Side-chain swaps in a nanobody against 6-carboxy-5,6,7,8-tetrahydropterin synthase

A tryptophan, the bulkiest residue in the site, sits on a strand of the bacterial enzyme 6-carboxy-5,6,7,8-tetrahydropterin synthase, our target. The binder is a nanobody, whose three variable loops are called CDR1, CDR2 and CDR3. Every structure and outcome here is a model's prediction rather than an experimental measurement.

Target sequence: MFELIIDTDFAAAHNLRGYKGQCENLHGHNWKVQVVLKSEKLDNLGMVIDFREAKKLIGDVTKKFDHTYLNDMEHFKAENPTTENISRMIYRELTSAMPSGIKVEKVTTWESDRCGATYFE

Starting nanobody: QLQLVESGGGLVQPGGSLRLSCEASGFTLSNQFNYWYRQAPGKQRELVAFIFDPNLIIYADSVKGRFTISRDNAKNTVYLQMNSLRPEDTAIYYCVTQDLRTFGGSLYWGKGTPVTVSS

Predicted complex (target, then binder):
């Protein structure tokens, strides 16, 4: 079993509806995203997937968040764009986008260097 | 060395206009989160407007249609055009930037420029 680790980021604004405190007010983060992929198989070059291809697939998902107000995204009209919910949405989008034989193991999103949330199934 | 200097505040009649300026030195405002906040006497500070590249712009409901935030990258300056001013717009207006190069996004506040809307 092999694991691949890919890091990326996006910058966005959000607020948490119904929260009593500063997070209810609009503010921004430079969110760091770590994706862990897993596979049992290597190709004829000994790779699970070319990192350039993996970065493109992951980037296609994260660009939907980048430079946006997250609360206006359809998904986040029904739930707050918390770090937990962001990780879950990215996980599910990537699971749908990955080639056959490659699974998303987990997605971790960091709102700061000290605070992150992981989603896995 | 990192400084934000607001200017353009003053006394104005209701219905009048002011243009606030925020000039940055020691860092570049583009690619950062840039805000205008205000604080009226006896009240908590509140967001007025937000701009992030390339064109994410958000206004408080109380100022939509009357205020416009913009940035001039050549002058490293953020503006707040305030039209149709009302007495409830009376406050100290603060320029704020959030440095995205710092993990956690450090906030830098200007000293504020007072705006008074009165007959």
């Amino acid at each position: 079993m092999f694991e691949l680790i890919i890091d990326t980021d996006f910058a966005a604004a959000h607020n948490l509806r119904g929260y009593k405190g500063q997070c209810e007010n609009l503010h921004g983060h430079n969110w760091k995203v770590q994706v862990v992929l897993k596979s049992e198989k290597l190709d004829n070059l000994g790779m699970v997937i070319d990192f350039r291809e993996a970065k493109k697939l992951i980037g296609d998902v994260t660009k939907k968040f980048d430079h946006t107000y997250l609360n206006d995204m359809e998904h986040f009209k029904a739930e707050n764009p918390t770090t937990e919910n962001i990780s879950r949405m990215i996980y599910r989008e990537l699971t749908s986008a990955m080639p056959s034989g490659i699974k998303v193991e987990k997605v971790t999103t960091w709102e700061s260097d000290r605070c992150g949330a992981t989603y896995f199934e | 060395q990192l400084q934000l200097v607001e200017s353009g505040g003053g006394l104005v009649q209701p219905g009048g206009s002011l243009r606030l300026s925020c000039e940055a030195s020691g860092f570049t405002l583009s690619n950062q989160f840039n805000y205008w906040y205000r604080q009226a006497p006896g009240k908590q500070r509140e967001l007025v407007a937000f701009i992030f590249d390339p064109n994410l712009i958000i206004y408080a409901d109380s100022v939509k249609g009357r205020f416009t935030i913009s940035r001039d990258n050549a002058k490293n300056t953020v503006y707040l055009q305030m039209n149709s001013l009302r007495p409830e717009d009376t406050a100290i207006y603060y320029c704020v930037t959030q440095d995205l190069r710092t993990f956690g996004g450090s906030l830098y506040w200007g000293k504020g420029t007072p705006v008074t809307v009165s007959s």

Numbering runs sequentially along each chain and follows no antibody scheme. Each round makes one or two swaps in the reference, the best design so far, and is judged against it. Swaps are always in the binder.

Problem 1. Does F52N, in CDR2, weaken or strengthen the binder's grip on the target?

Solution. It weakens the predicted grip, so the starting design remains the reference. The binder's F52 rests against target A11 and H67, whereas the variant cannot be placed with confidence. Asparagine is smaller and polar, and probably cannot replace the ring's broad nonpolar surface.

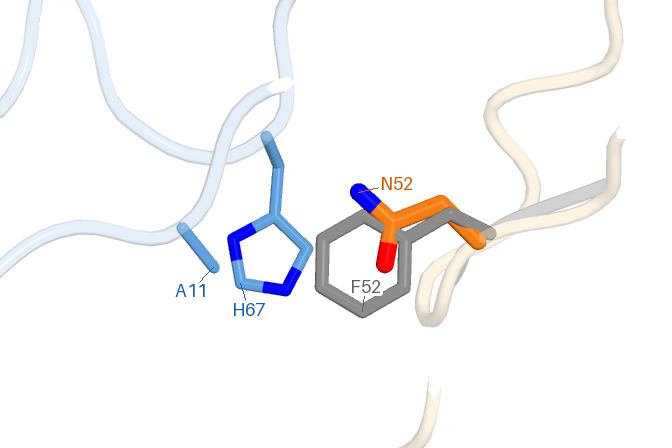
F52N beside target A11 and H67, with the old side chain gray, the new one orange and target residues blue. The close-ups each come from a single predicted structure, whose polar contacts are dashed; the text counts only contacts that most of the models share.

Problem 2. Can P54T in CDR2, together with F103K in CDR3, be regarded as beneficial for engaging the target?

Solution. No, the pair is predicted to be inconsequential and is not kept. Binder position 54 makes no lasting contact either way. F103 lies against target K32, W110, S112 and D113, of which lysine retains only the oppositely charged D113. New contacts elsewhere, binder Y35 with target H27 and binder L56 with target H67, may offset the loss.

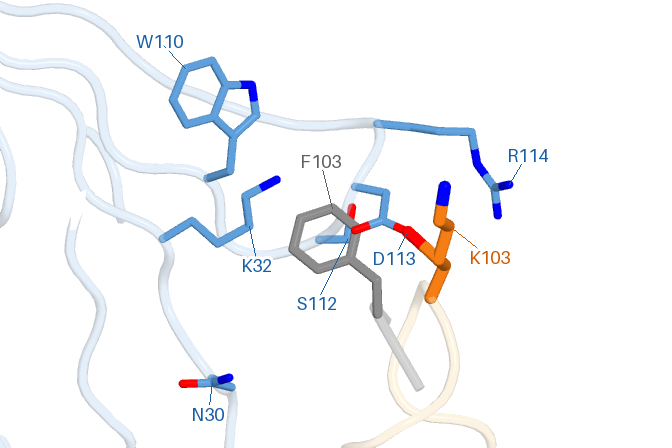
F103K among target K32, W110, S112 and D113.

Problem 3. Is binding lost with D53T and P54Q, both in CDR2?

Solution. No, predicted binding is preserved, and the reference stands. Aspartate and threonine at binder position 53 both just graze target H67, while position 54 still has no steady partner. Such peripheral residues apparently have little to gain or lose.

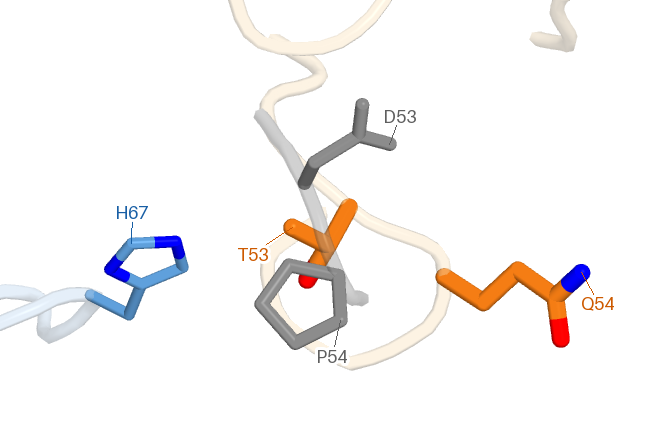
D53T and P54Q near target H67.

Problem 4. Does D53E alone tighten or loosen the grip?

Solution. Neither: the modelled grip is essentially unchanged, and D53 stays. The swap keeps the negative charge and turns a glancing contact with target H67 into a hydrogen bond from the binder's backbone. An added hydrogen bond need not improve a design, perhaps because it replaces one to water.

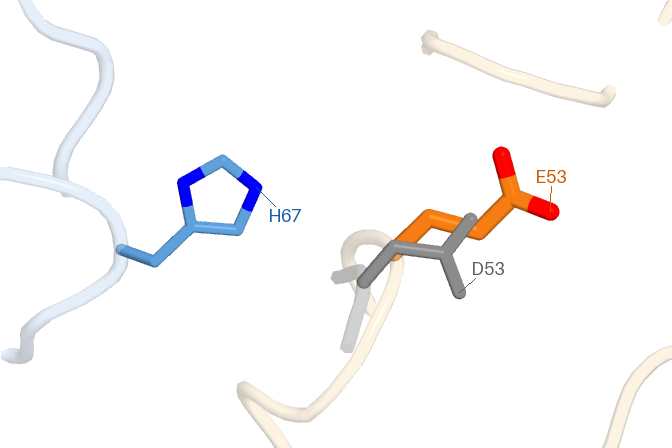
D53E next to target H67.

Problem 5. Do D53S and F103M together benefit engagement of the target?

Solution. No, their computed effect is negligible, and the reference is unchanged. Serine brushes target H67 as aspartate does, and the flexible, nonpolar methionine covers the same target residues as phenylalanine. Binder L56 gains contact with target H67, while binder Y35 loses its hydrogen bond to the backbone of target G28. These shifts may cancel.

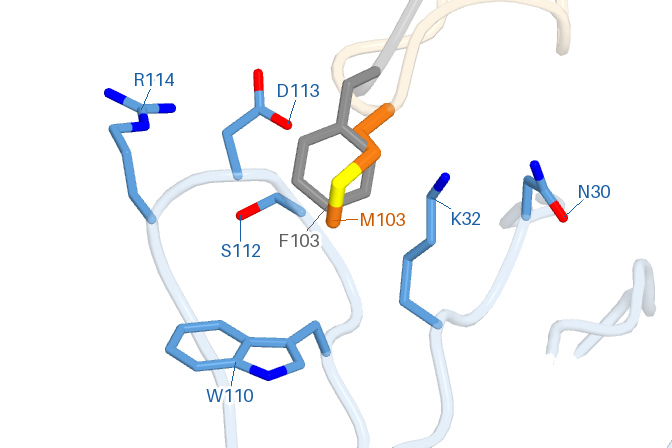
F103M with target K32, W110, S112 and D113.

Problem 6. Does binding decline with D53S and F103L?

Solution. No, it is expected to hold level, and neither swap is adopted. Serine again only skims target H67. Leucine keeps target K32 and D113 but gives up W110 and S112. As in round 2, binder Y35 and L56 pick up target H27 and H67 respectively, possibly compensating.

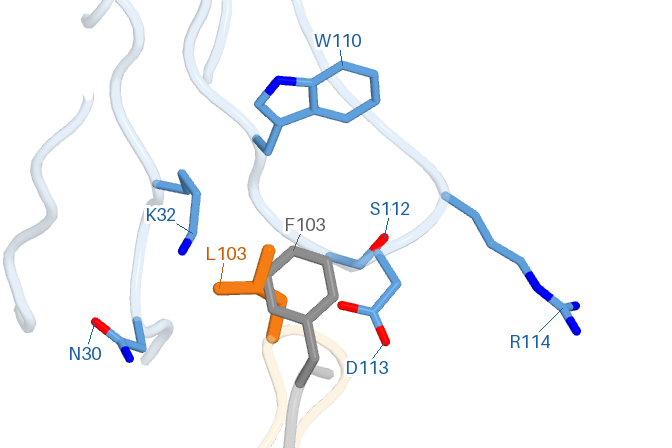
F103L with target K32, W110, S112 and D113.

Problem 7. Is the grip weaker or stronger with F103L and G104S in CDR3?

Solution. Neither, according to the prediction, so the reference stays. Leucine here meets target K32, S112 and D113, missing only W110. Serine at binder position 104 trades a faint contact with target S112 for one with D113. This stretch of the loop seems to accommodate modest changes.

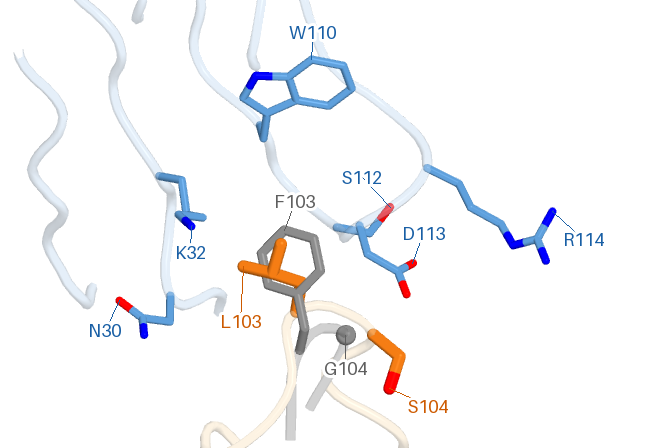
F103L and G104S near target K32, W110, S112 and D113.

Problem 8. Can Y35T in CDR1, with F50D in CDR2, be considered beneficial?

Solution. No, the pair is predicted to be detrimental and is dropped. Binder Y35 hydrogen-bonds to the backbone of target G28, and binder F50 covers target A13 and L26. The variant has no reliable placement. Threonine may be too short for that bond, and aspartate is costly to bury against nonpolar groups, but the two effects cannot be separated.

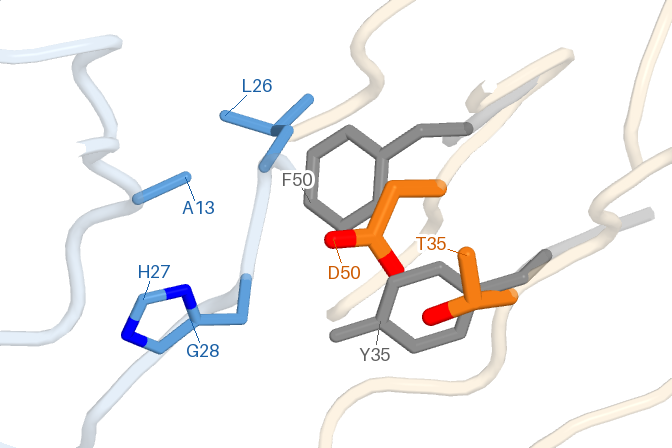
F50D and Y35T with target A13, L26, H27 and G28.

Problem 9. Is binding lost with F50R?

Solution. Yes, predicted binding declines sharply, and F50 is retained. With the ring gone from target A13 and L26, the model finds no convincing arrangement for the complex. This lone swap suggests that the nonpolar patch resists a charged side chain, which also fits the aspartate result in round 8.

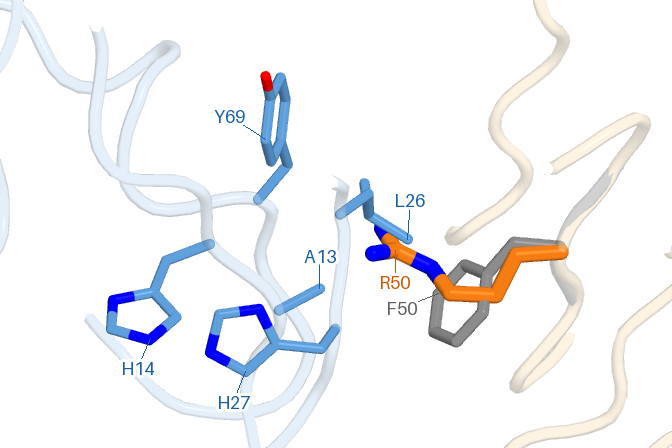
F50R, laid onto the earlier design's pose, near target A13, L26 and Y69.

Problem 10. Does G104T weaken or strengthen the grip?

Solution. Neither: the computed grip is much the same, and the swap is set aside. Glycine grazes target S112, while threonine grazes target D113. There appears to be room for a small side chain here, but little for it to hold.

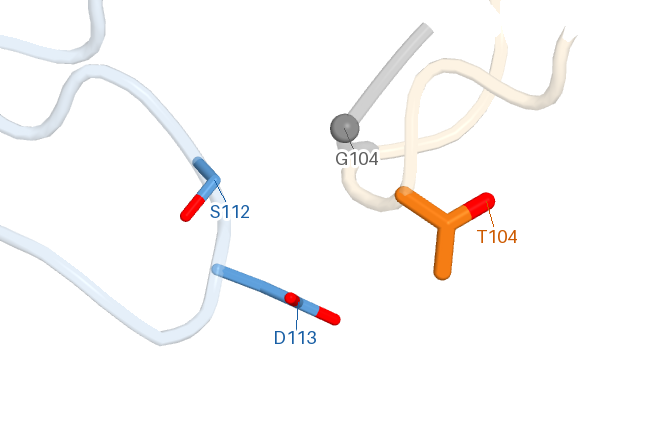
G104T beside target S112 and D113.

Problem 11. Can L100A and G105N, both in CDR3, be regarded as beneficial?

Solution. Yes, they are predicted to be beneficial, and both enter the reference. Leucine only brushes target A11 and N30, whereas alanine forms a hydrogen bond from its backbone to N30. Asparagine bonds to target H29 where glycine has no steady partner, and binder Y35 gains contact with target H27. A smaller residue may let the loop settle against the strand while the amide secures it, though neither swap can be credited alone.

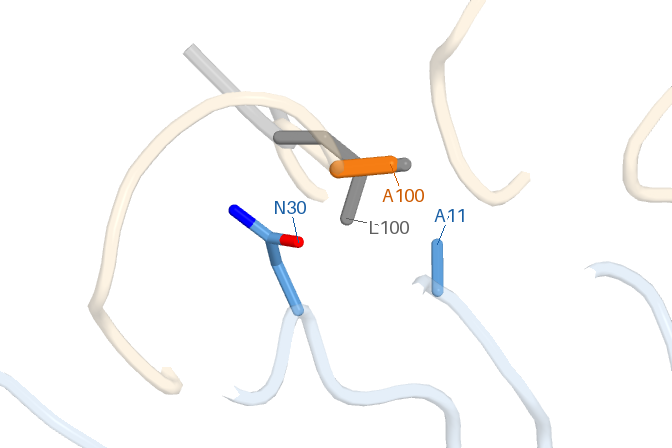
L100A beside target A11 and N30.

Problem 12. Does S30E, in CDR1, cost any binding?

Solution. No, modelled binding is preserved, and the reference keeps S30. Neither serine nor glutamate steadily reaches the target. The hydrogen bond between binder N105 and target H29 disappears without evident penalty, suggesting that it does not by itself explain the previous gain.

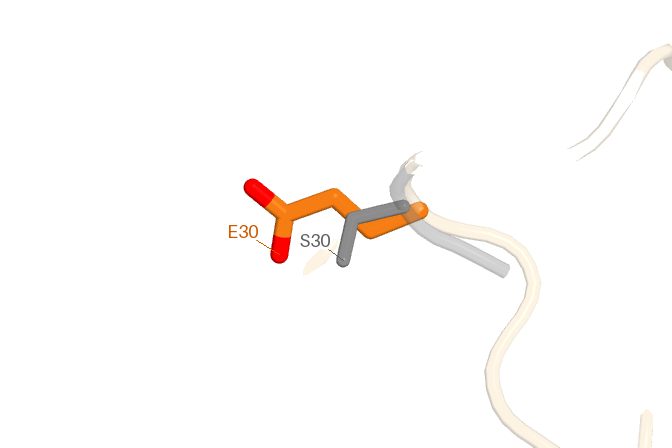
S30E, with no target residue close enough to be drawn.

Problem 13. Do F33N in CDR1 and L56R in CDR2 tighten or loosen the grip?

Solution. They loosen the predicted grip greatly and are discarded. In the reference, binder F33 lies over target A11, G28 and H29, and binder L56 nestles against target H67, T68 and Y69. No trustworthy pose emerges for the variant. Both swaps put polar groups in place of nonpolar packing, and either could be responsible.

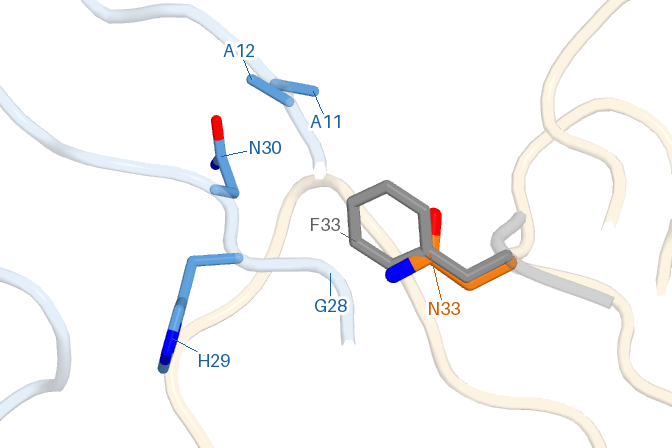
F33N, laid onto the earlier design's pose, near target A11, G28 and H29.

Problem 14. Is F103M on its own beneficial for engaging the target?

Solution. Yes, computed engagement improves, and M103 joins the reference. Before this swap, F103 contacts target K32, S112 and D113 but no longer W110. Methionine keeps these and recovers W110, plausibly because its flexible, sulfur-bearing chain fits against the aromatic ring. In round 5 it comes with D53S, in a design already touching W110, which may explain the level result there.

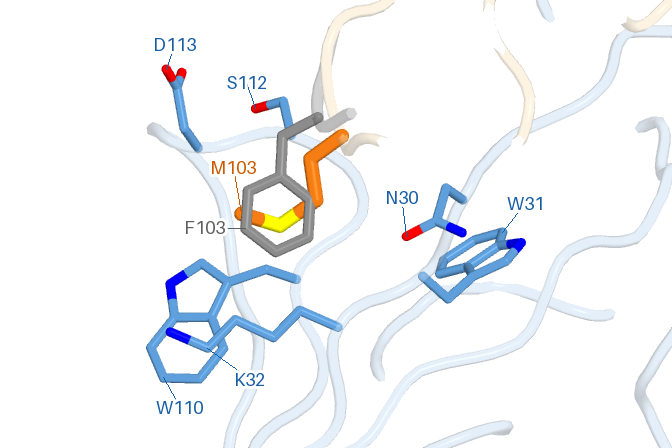
F103M among target K32, W110, S112 and D113.

Problem 15. Is binding lost with N55R in CDR2 and G104S in CDR3?

Solution. No, the prediction is a gain, and both swaps are carried forward. Arginine just reaches target H67, where asparagine has no stable contact, and binder position 104 has no steady partner before or after. These contacts do not explain the improvement.

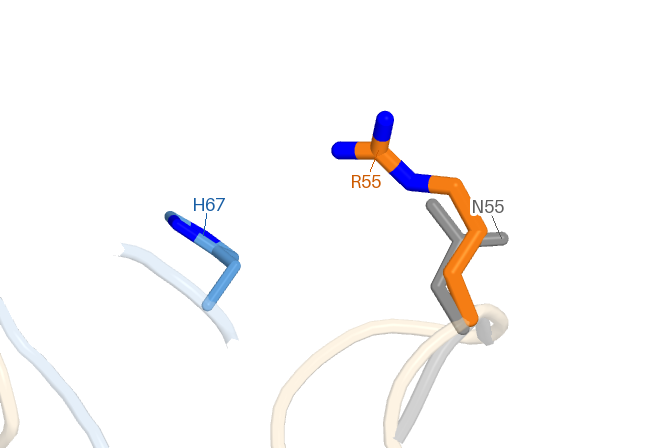
N55R near target H67.

Problem 16. Do F33L and L56E weaken or strengthen the grip?

Solution. They weaken the modelled grip severely, so the reference stands. The variant's position on the target is uncertain. Leucine is nonpolar but lacks the flat ring that covers target A11, G28 and H29, while glutamate brings charge to the packing against target H67, T68 and Y69. As in round 13, the blame cannot be divided.

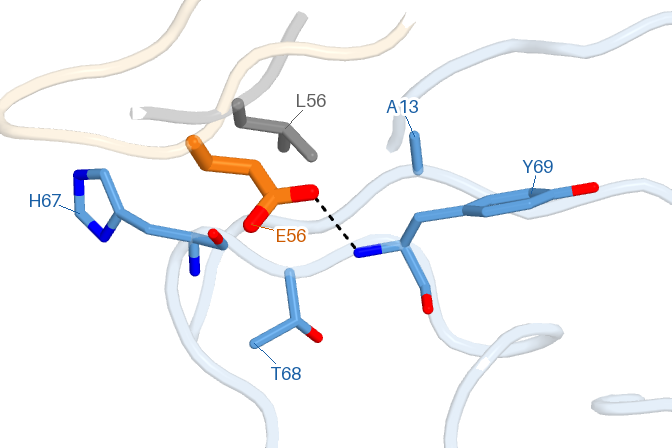
L56E with target A13, H67, T68 and Y69.

Problem 17. Can F50D with F52L be counted as beneficial?

Solution. No, the pair is predicted to be highly detrimental and is rejected. It removes the CDR2 rings that cover target A13 and L26, and A11 and H67, leaving no dependable pose. Charge at binder position 50 is again a likely cause, although the smaller leucine at 52 may contribute.

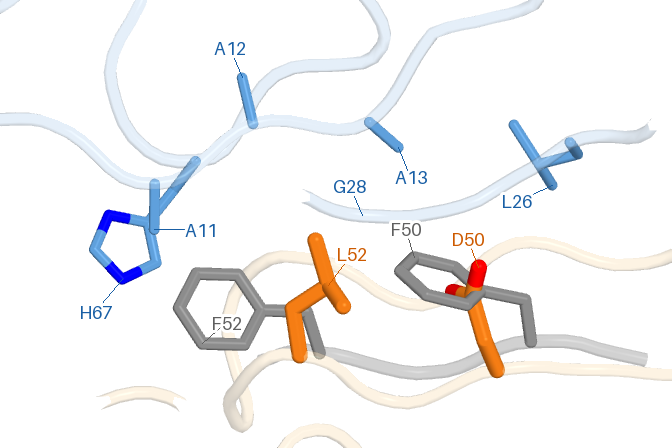
F52L and F50D near target A11, A13, L26 and H67.

Problem 18. Does binding fall with Q98R and M103F, both in CDR3?

Solution. Yes, it is expected to fall steeply, and neither swap is kept. Arginine retains glutamine's hydrogen bond to the backbone of target G28, and phenylalanine matches methionine's contacts, including target W110. However, binder N105 loses its bonds to target H29 and the backbone of E111. The bulkier residues may shift the loop, so a swap can keep its own contacts while disturbing a neighbor's.

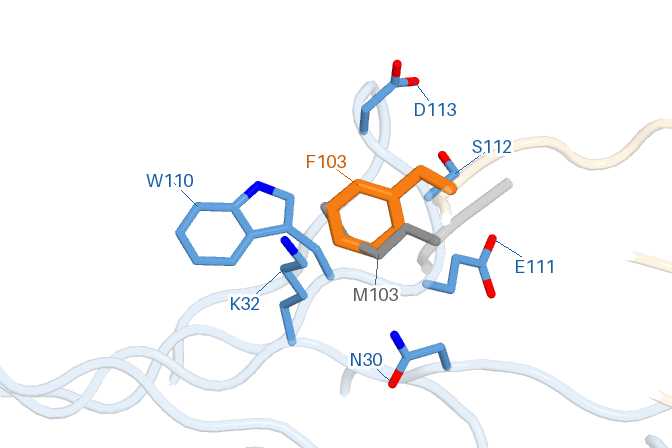
M103F among target K32, W110, E111, S112 and D113.

Problem 19. Is the grip stronger or weaker with L56R and A100L?

Solution. It is far weaker in the prediction, and the reference is retained. The variant cannot be positioned reliably. Arginine may disrupt the packing of binder position 56 against target H67, T68 and Y69, while leucine may undo the backbone bond from binder position 100 to target N30. Their separate effects remain unknown.

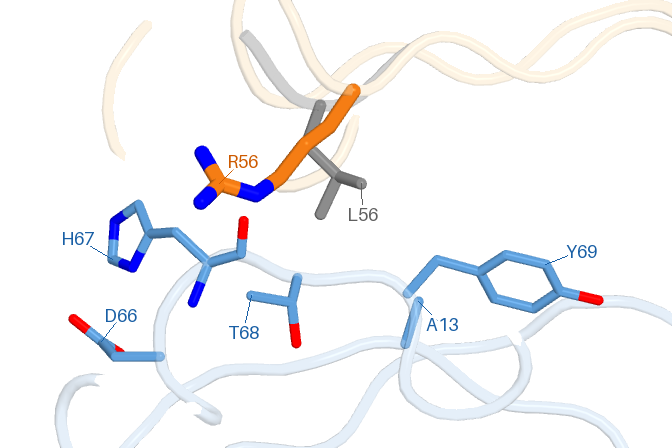
L56R near target H67, T68 and Y69.

The best design overall is the reference from round 15, carrying N55R, L100A, F103M, G104S and G105N. It is predicted to bind far better than the start, with moderate confidence in the modelled interface.

Final nanobody: QLQLVESGGGLVQPGGSLRLSCEASGFTLSNQFNYWYRQAPGKQRELVAFIFDPRLIIYADSVKGRFTISRDNAKNTVYLQMNSLRPEDTAIYYCVTQDARTMSNSLYWGKGTPVTVSS

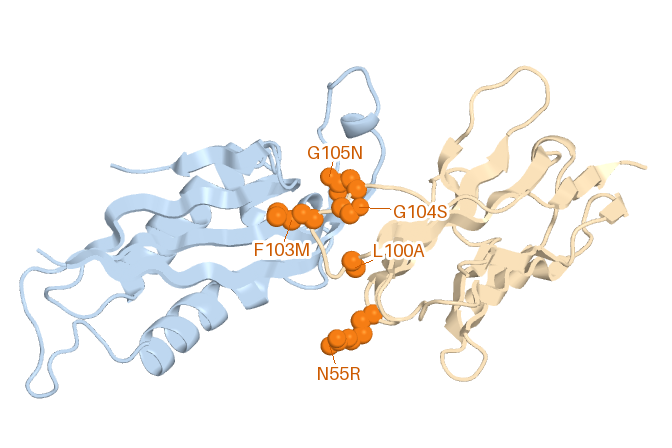
The whole final complex, with the target pale blue, the binder pale orange and side chains that differ from the start as orange spheres.

The predictions favor a nonpolar binder surface: aromatic F33, F50 and F52 over target A11, A13, L26, G28, H29 and H67, with binder L56 against the target loop from H67 to Y69. Lone swaps support F50 and F52, while the evidence for F33 and L56 comes only from pairs. Binder L47 and I58 also meet target L26 but are untested.

Around that surface, they favor hydrogen bonds from binder Y35 and Q98 to the backbone of target G28. In CDR3 they prefer a small alanine at 100 together with asparagine at 105, which bond to target N30, H29 and E111, and in that setting a flexible methionine at 103 beside target W110. Binder R55 and S104 help as a pair for unclear reasons, and binder positions 30, 53 and 54 tolerate the swaps tried.

The changes to avoid, by these predictions, are charge at binder position 50 or 56, loss of the ring at 33 or 52, and, on the evidence of paired swaps, extra bulk at 98 or 100.